# Substitutions in a minibinder for an ACT domain-containing protein

The target is an ACT domain-containing protein from Phycisphaerae.

Target sequence: MENGMSQLPPETQQGYDAPMVRQFSIFLENRVGRLLDILRMFDEAEGITIHGLAVMESSDCAVVRLIPDDPDATRVMLRSSEYAFAETELLVVRCTEERPLSMLCLYLLGAELNIDFMYPMLTATYAGEGGRIALSVDDTTFAGQILRRKGFSLYGFRDL

Starting binder: SEFFKKLTRSLKRRFVKLFEEFKRMFAEQAAALPPGSGLRLTNEALAASFQRDLEAVQALLAQ

Structure prediction before any mutation:
Amino acid sequence: MENGMSQLPPETQQGYDAPMVRQFSIFLENRVGRLLDILRMFDEAEGITIHGLAVMESSDCAVVRLIPDDPDATRVMLRSSEYAFAETELLVVRCTEERPLSMLCLYLLGAELNIDFMYPMLTATYAGEGGRIALSVDDTTFAGQILRRKGFSLYGFRDL
Amino acid sequence: SEFFKKLTRSLKRRFVKLFEEFKRMFAEQAAALPPGSGLRLTNEALAASFQRDLEAVQALLAQ
Repeated sequence: MENGMSQLPPETQQGYDAPMVRQFSIFLENRVGRLLDILRMFDEAEGITIHGLAVMESSDCAVVRLIPDDPDATRVMLRSSEYAFAETELLVVRCTEERPLSMLCLYLLGAELNIDFMYPMLTATYAGEGGRIALSVDDTTFAGQILRRKGFSLYGFRDL
Repeated sequence: SEFFKKLTRSLKRRFVKLFEEFKRMFAEQAAALPPGSGLRLTNEALAASFQRDLEAVQALLAQ
């Protein structure tokens, strides 16, 4: 077949799927003491490690976002404790001095992708290494393809 | 930095707005965490990093 076009790389032709992690969003009505209750619950569970955590507050409520190493156990625990929660998948991206977070933002903005939110992973204390950032975007698959092509490292749940 | 110098004025203005939003987001996330915690300090550092980038882009727009 002769169309005069160069052959695309196999990865762009195969529907590449970026590795992702599972985030839980826990919806709280009262902020005082509620975060501590959540953290105590996970600490007492002993079998679940939290890799990422962010708290988003508004006037009447808070959302606790967390990334556990065992999503199935987390789901069971939240249900049995009767918390309201939602689940989503995120990208986890390594940022470095060579590839800083502001460069990541430029690439995604240039592709007309919206960043919903970002937060640092708890395991970001690597000597001489960049931090890991949890990243929510409106098109996760496309964002992952762009960032991989631009040389960012992406991590799945098994890499945390 | 040199990274921002290559952007059009329209893109620079969009970056100012986004960096203000991200600075605020990281500052709010830090404020919701216990004082002195490592995660609070990390969020504060990220907010400060965006503040520096915001100021750098604003300085380029002023030229």

All structures and binding effects described here are predicted by computation, not measured in a laboratory.

## Q29E

Problem: Binder Q29, in helix 2, touches target M56 and hydrogen-bonds to the backbone of target M118. Can glutamate stand in?

Solution: The modelled interface deteriorates sharply, leaving no reliable pose, so the starting binder remains the working design. Glutamate adds charge and lacks the amide hydrogens that the backbone bond probably needs.

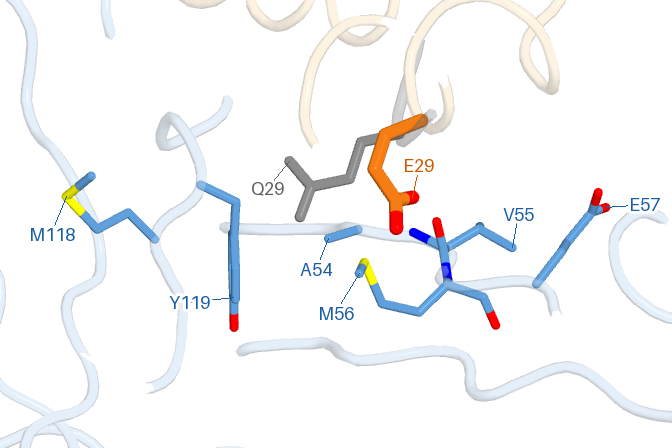
Q29E overlaid on the earlier pose near target M56 and M118, with the old side chain gray, the new one orange and target residues blue. Only one of the repeated predictions is pictured each time, with dashes for its possible hydrogen bonds; some don't hold up in repeat predictions, and the text doesn't count them.

## F3Y

Problem: In helix 1, binder F3 lies against target M103 and L106. What does adding a hydroxyl do?

Solution: The mutant scores above the working design and replaces it. Y3 keeps these contacts and hydrogen-bonds to target S102, which may explain the gain.

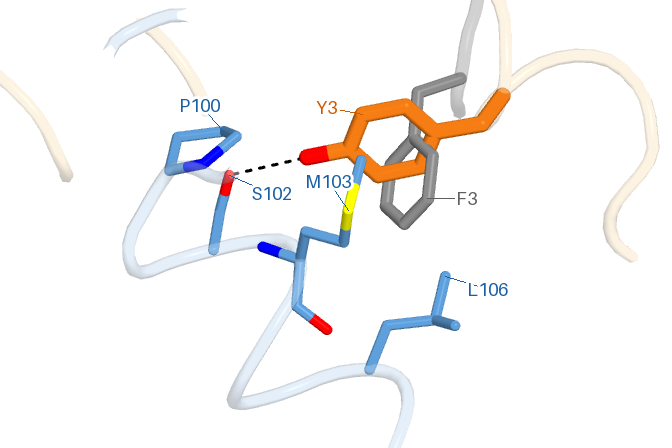
F3Y beside target S102, M103 and L106.

## F50Y

Problem: Binder F50, in helix 3, meets target L101, C105 and M118. How does a hydroxyl fare here?

Solution: This mutant scores far below the working design, so F50 stays. No convincing pose emerges, perhaps because the hydroxyl would be buried among nonpolar side chains.

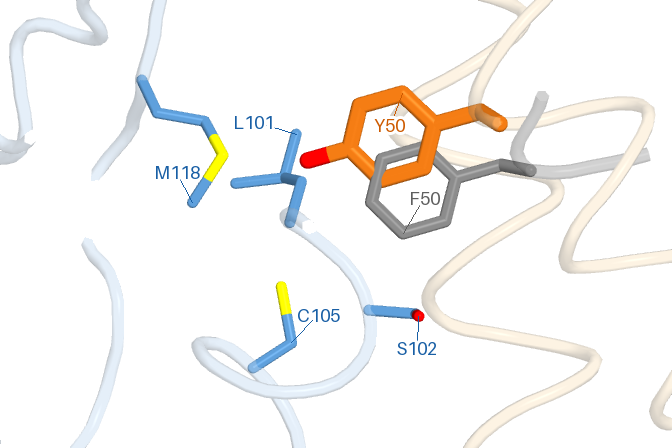
F50Y with target L101, C105 and M118.

## E21K

Problem: Binder E21, in helix 2, has no steady target contact. Does reversing its charge matter?

Solution: The modelled interface improves greatly, and the substitution is carried forward. K21 hydrogen-bonds to the backbone of target I115. Lysine's reach and ability to donate a hydrogen bond may help, as may its charge.

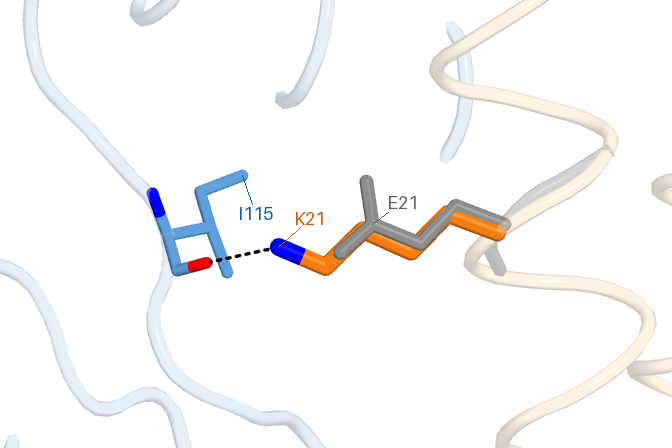
E21K near target I115.

## A32Y

Problem: Binder A32, in helix 2, touches target V55 and E57. What follows from a much larger tyrosine?

Solution: The mutant scores about level, and A32 stays. Y32 touches only target V55, so the ring apparently finds no useful extra surface.

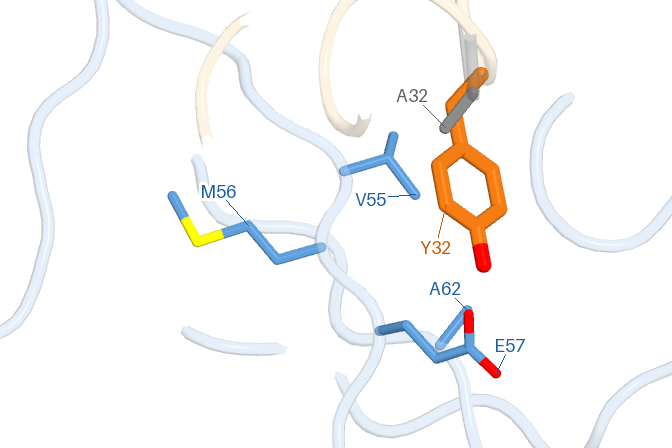
A32Y alongside target V55, M56 and E57.

## K21H

Problem: Binder K21 hydrogen-bonds to the backbone of target I115. How does histidine compare?

Solution: It scores below the working design, which keeps lysine. H21 has no steady contact, and binder L46 loses its contact with target Y126. Histidine, shorter and mostly uncharged, probably cannot engage the backbone as lysine does.

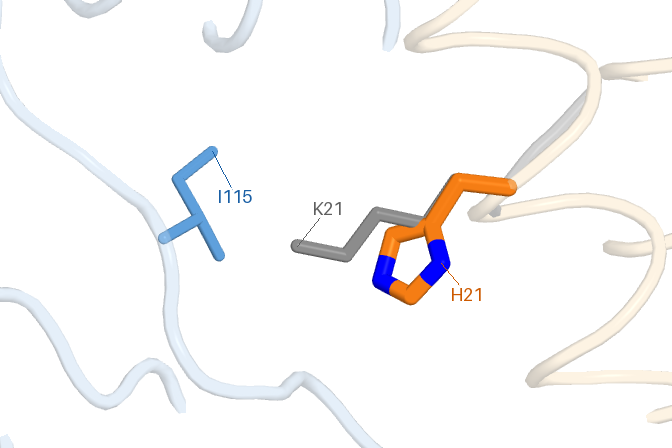
K21H near target I115.

## P34A

Problem: Binder P34 sits in a loop with no lasting target contact. What happens with alanine?

Solution: The modelled interface deteriorates, so proline stays. A34 also lacks a steady partner, and contacts do not explain the loss. Proline may stiffen the loop between helices 2 and 3.

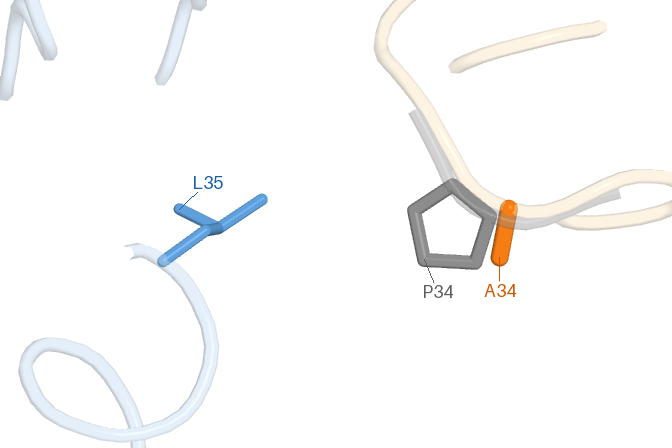
P34A with target L35.

## A32L

Problem: Binder A32 rests against target strand residues V55 and E57. Does leucine change the prediction?

Solution: The modelled interface is about as good as before, and alanine is retained. L32 also reaches target M56, but extra packing here seems to be worth little.

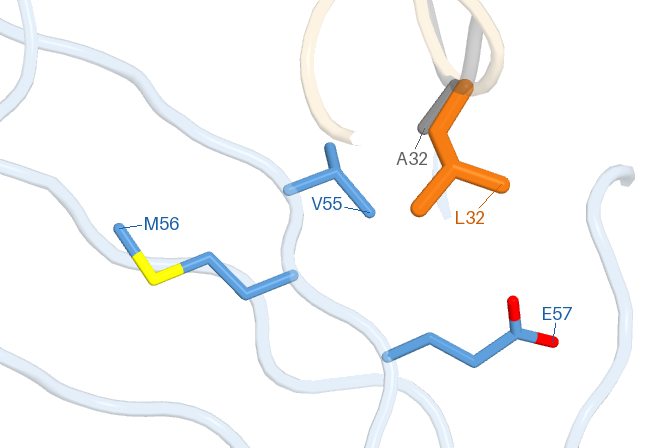
A32L beside target V55, M56 and E57.

## L46Y

Problem: In helix 3, binder L46 contacts target P120 and Y126. How does tyrosine fare?

Solution: The mutant roughly ties with the working design and is not adopted. Y46 keeps target P120 and trades Y126 for L101 and I133, apparently an even exchange.

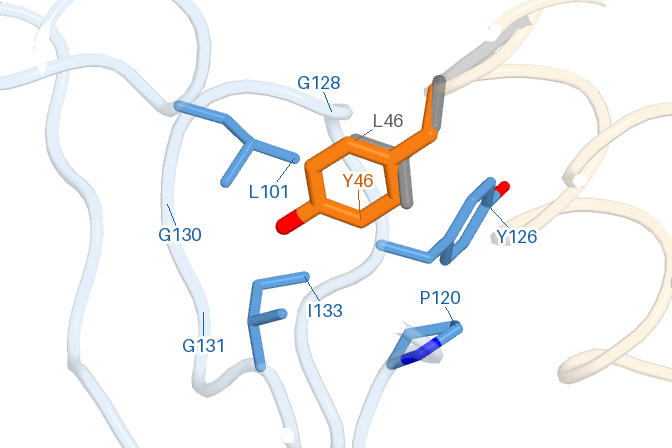
L46Y among target L101, P120, Y126 and I133.

## Q29G

Problem: Binder Q29 lies against target M56 and bonds to the target's M118 backbone. What if glycine removes the side chain?

Solution: The result scores far below the working design, and Q29 stays. No dependable pose is found. Glycine cannot make the side-chain contacts and may loosen the helix; taken with Q29E, this suggests that the amide matters.

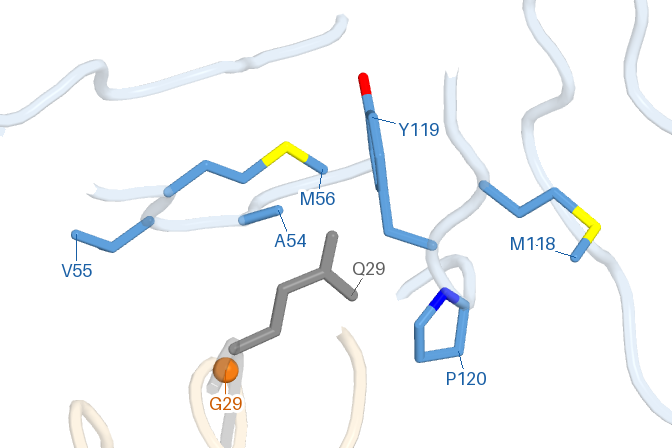
Q29G near target M56 and M118.

## L46R

Problem: Binder L46 sits against target P120 and Y126. What does arginine do there?

Solution: The modelled interface deteriorates severely, so leucine remains. The binder cannot be placed with confidence, plausibly because a site with room for tyrosine is still too nonpolar for a charge.

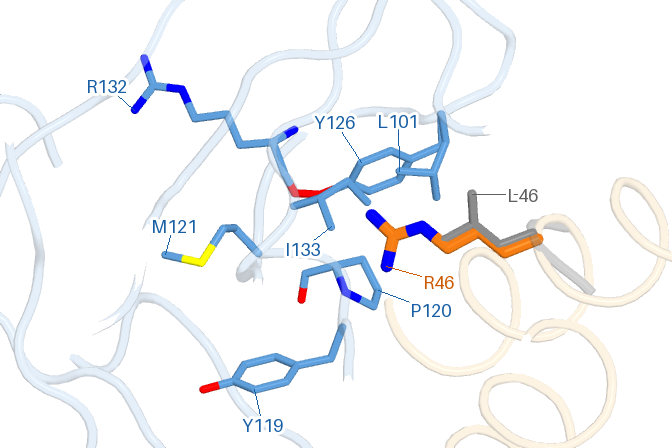
L46R overlaid on the earlier pose near target L101, P120, Y126 and I133.

## F22K

Problem: Binder F22, in helix 2, contacts target C105, I115 and M118. Can lysine take its place?

Solution: Lysine scores far below phenylalanine, which is kept. The mutant has no trustworthy pose, probably because it gives up the ring's packing and puts a charge into a hydrophobic patch.

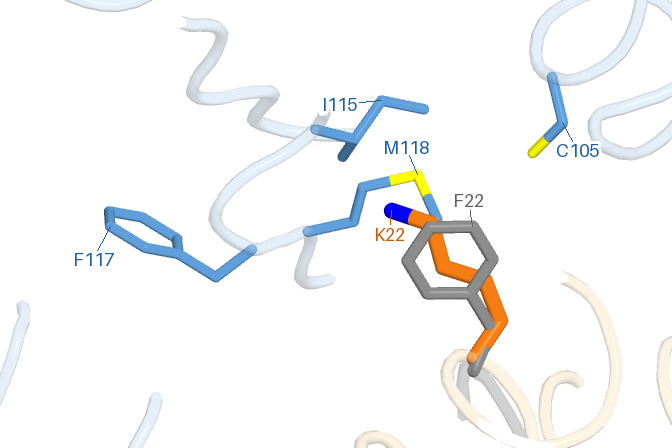
F22K overlaid on the earlier pose near target C105, I115 and M118.

## Y3F

Problem: In the current working design, binder Y3 touches target L106. What does returning to phenylalanine do?

Solution: The mutant scores about the same, and Y3 stays. F3 contacts target M103 and L106. Tyrosine's earlier bond to target S102 is already absent, which may be why the hydroxyl is dispensable here.

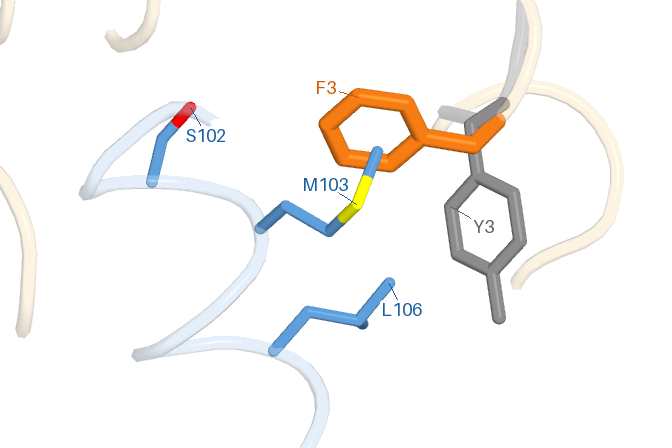
Y3F beside target S102, M103 and L106.

## F15A

Problem: Binder F15, in helix 2, leans on target L106 and L109. What comes of trimming it to alanine?

Solution: The modelled interface improves by a wide margin, and this mutant becomes the working design. A15 only grazes those leucines, but binder Y3 gains contact with target Y107, binder F4 with target L106, and binder L18 with target C105. Binder L7 and L46 lose target L106 and Y126, respectively. The bulky ring may have kept its neighbours from settling against the target helix.

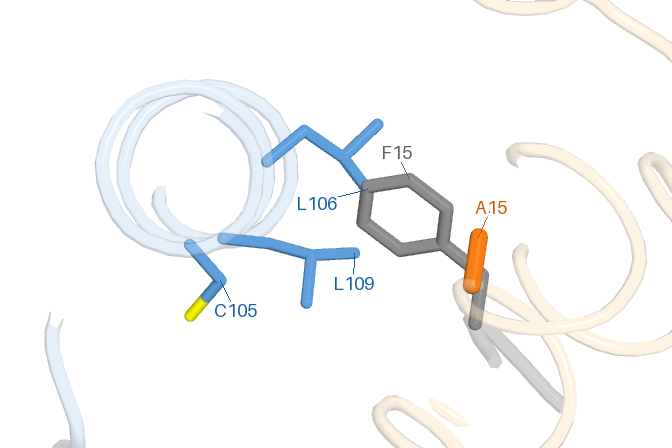
F15A with target C105, L106 and L109.

## L46F

Problem: Binder L46 now touches only target P120. Does phenylalanine make a difference?

Solution: The mutant scores on a par with the working design, which keeps leucine. F46 adds target L101 and I133, and binder F26 reaches target P120. As with tyrosine, the ring seems to fit without offering an advantage.

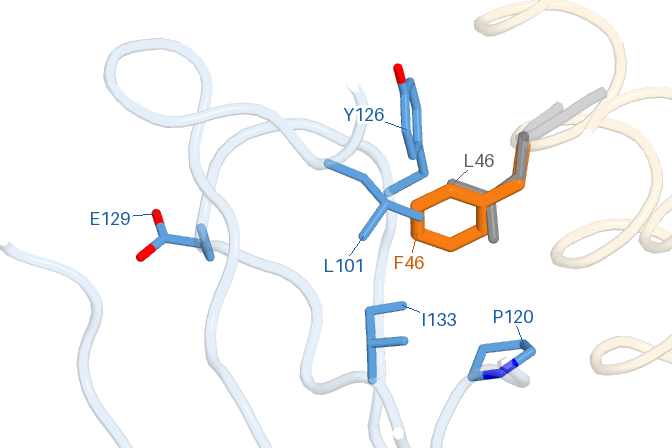
L46F among target L101, P120 and I133.

## Y3M

Problem: Binder Y3 now contacts target L106 and Y107. How does flexible methionine compare?

Solution: The modelled interface neither improves nor deteriorates appreciably, and Y3 remains. M3 keeps these partners and adds target M103, while binder L7 and F26 gain target L106 and P120, respectively. An aromatic ring appears optional here.

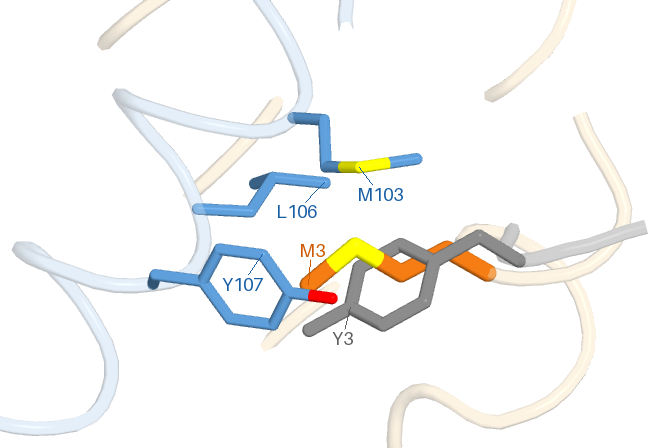
Y3M beside target M103, L106 and Y107.

## R14L

Problem: Binder R14, in helix 2, touches target L109 and forms a salt bridge with target E112. What happens with leucine?

Solution: The mutant scores about level and is not carried forward. L14 loses the bridge and only brushes target L109. The bridge may contribute little because water competes for its charges.

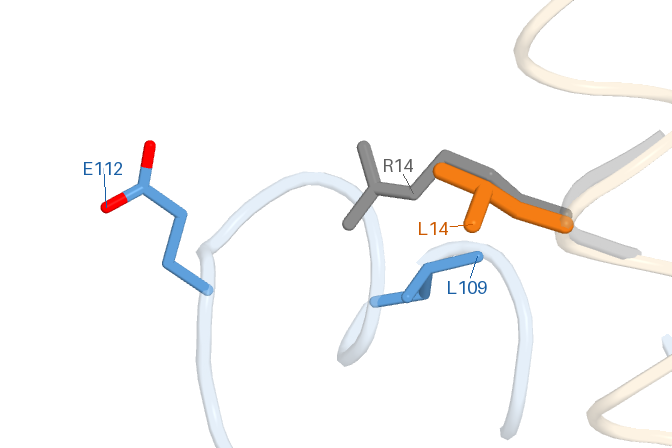
R14L near target L109 and E112.

## Y3Q

Problem: Binder Y3 rests on target L106 and Y107. How does polar glutamine fare?

Solution: It scores much like tyrosine, which stays. Q3 touches target M103 instead, and binder F26 gains target P120. The position seems permissive in this background.

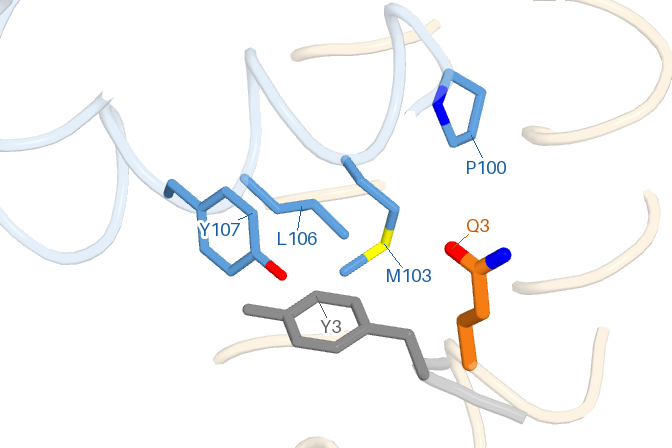
Y3Q with target M103, L106 and Y107.

## D53S

Problem: Binder D53, in helix 3, touches and hydrogen-bonds to target S102. What does the shorter serine do?

Solution: The modelled interface holds roughly steady, and D53 is retained. S53 scarcely reaches target S102, suggesting that this hydrogen bond adds little.

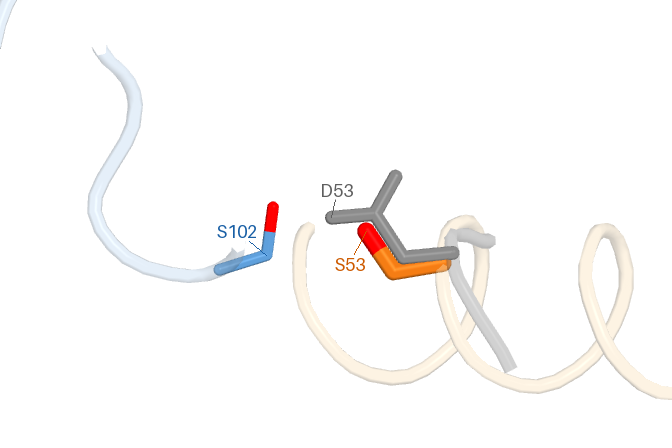
D53S near target S102.

## The final design: F3Y+F15A+E21K

The best design overall carries F3Y+F15A+E21K. It scores far above the starting binder, and its interface is predicted with confidence.

Final sequence: SEYFKKLTRSLKRRAVKLFEKFKRMFAEQAAALPPGSGLRLTNEALAASFQRDLEAVQALLAQ

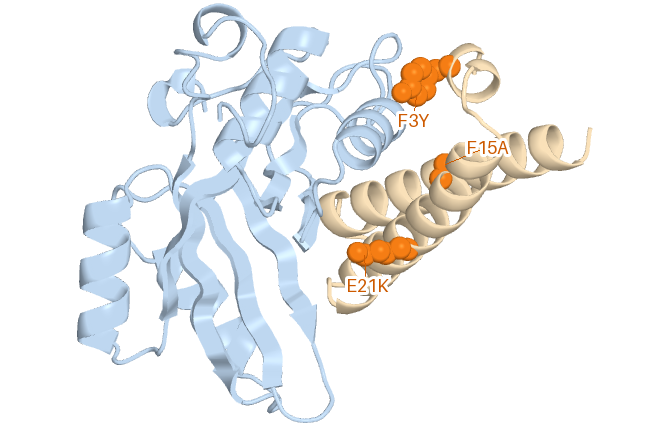
The whole final complex, with the target pale blue, the binder pale orange and the side chains of F3Y+F15A+E21K as orange spheres.

## What this target wants from a binder

The predictions favor a nonpolar core, with binder F22 against target C105, I115 and M118, and binder F50 against target L101, S102 and C105. Beside it, they favor glutamine at binder position 29, bonded to the target's M118 backbone. Binder L18, F19, M25, F26 and L39 extend the packing, though no substitution tests them.

At binder position 46, leucine or an aromatic ring suits target P120. Alanine is preferred to phenylalanine at binder position 15, and proline to alanine at 34. Lysine is favored at 21, although its bond to target I115 is not among the final design's steady contacts. Binder positions 14, 32 and 53 tolerate the substitutions tried, as does position 3 in the later designs.

The changes to avoid, according to the predictions, are a positive charge at binder position 22 or 46, a hydroxyl on the ring at 50, and loss of the amide at 29.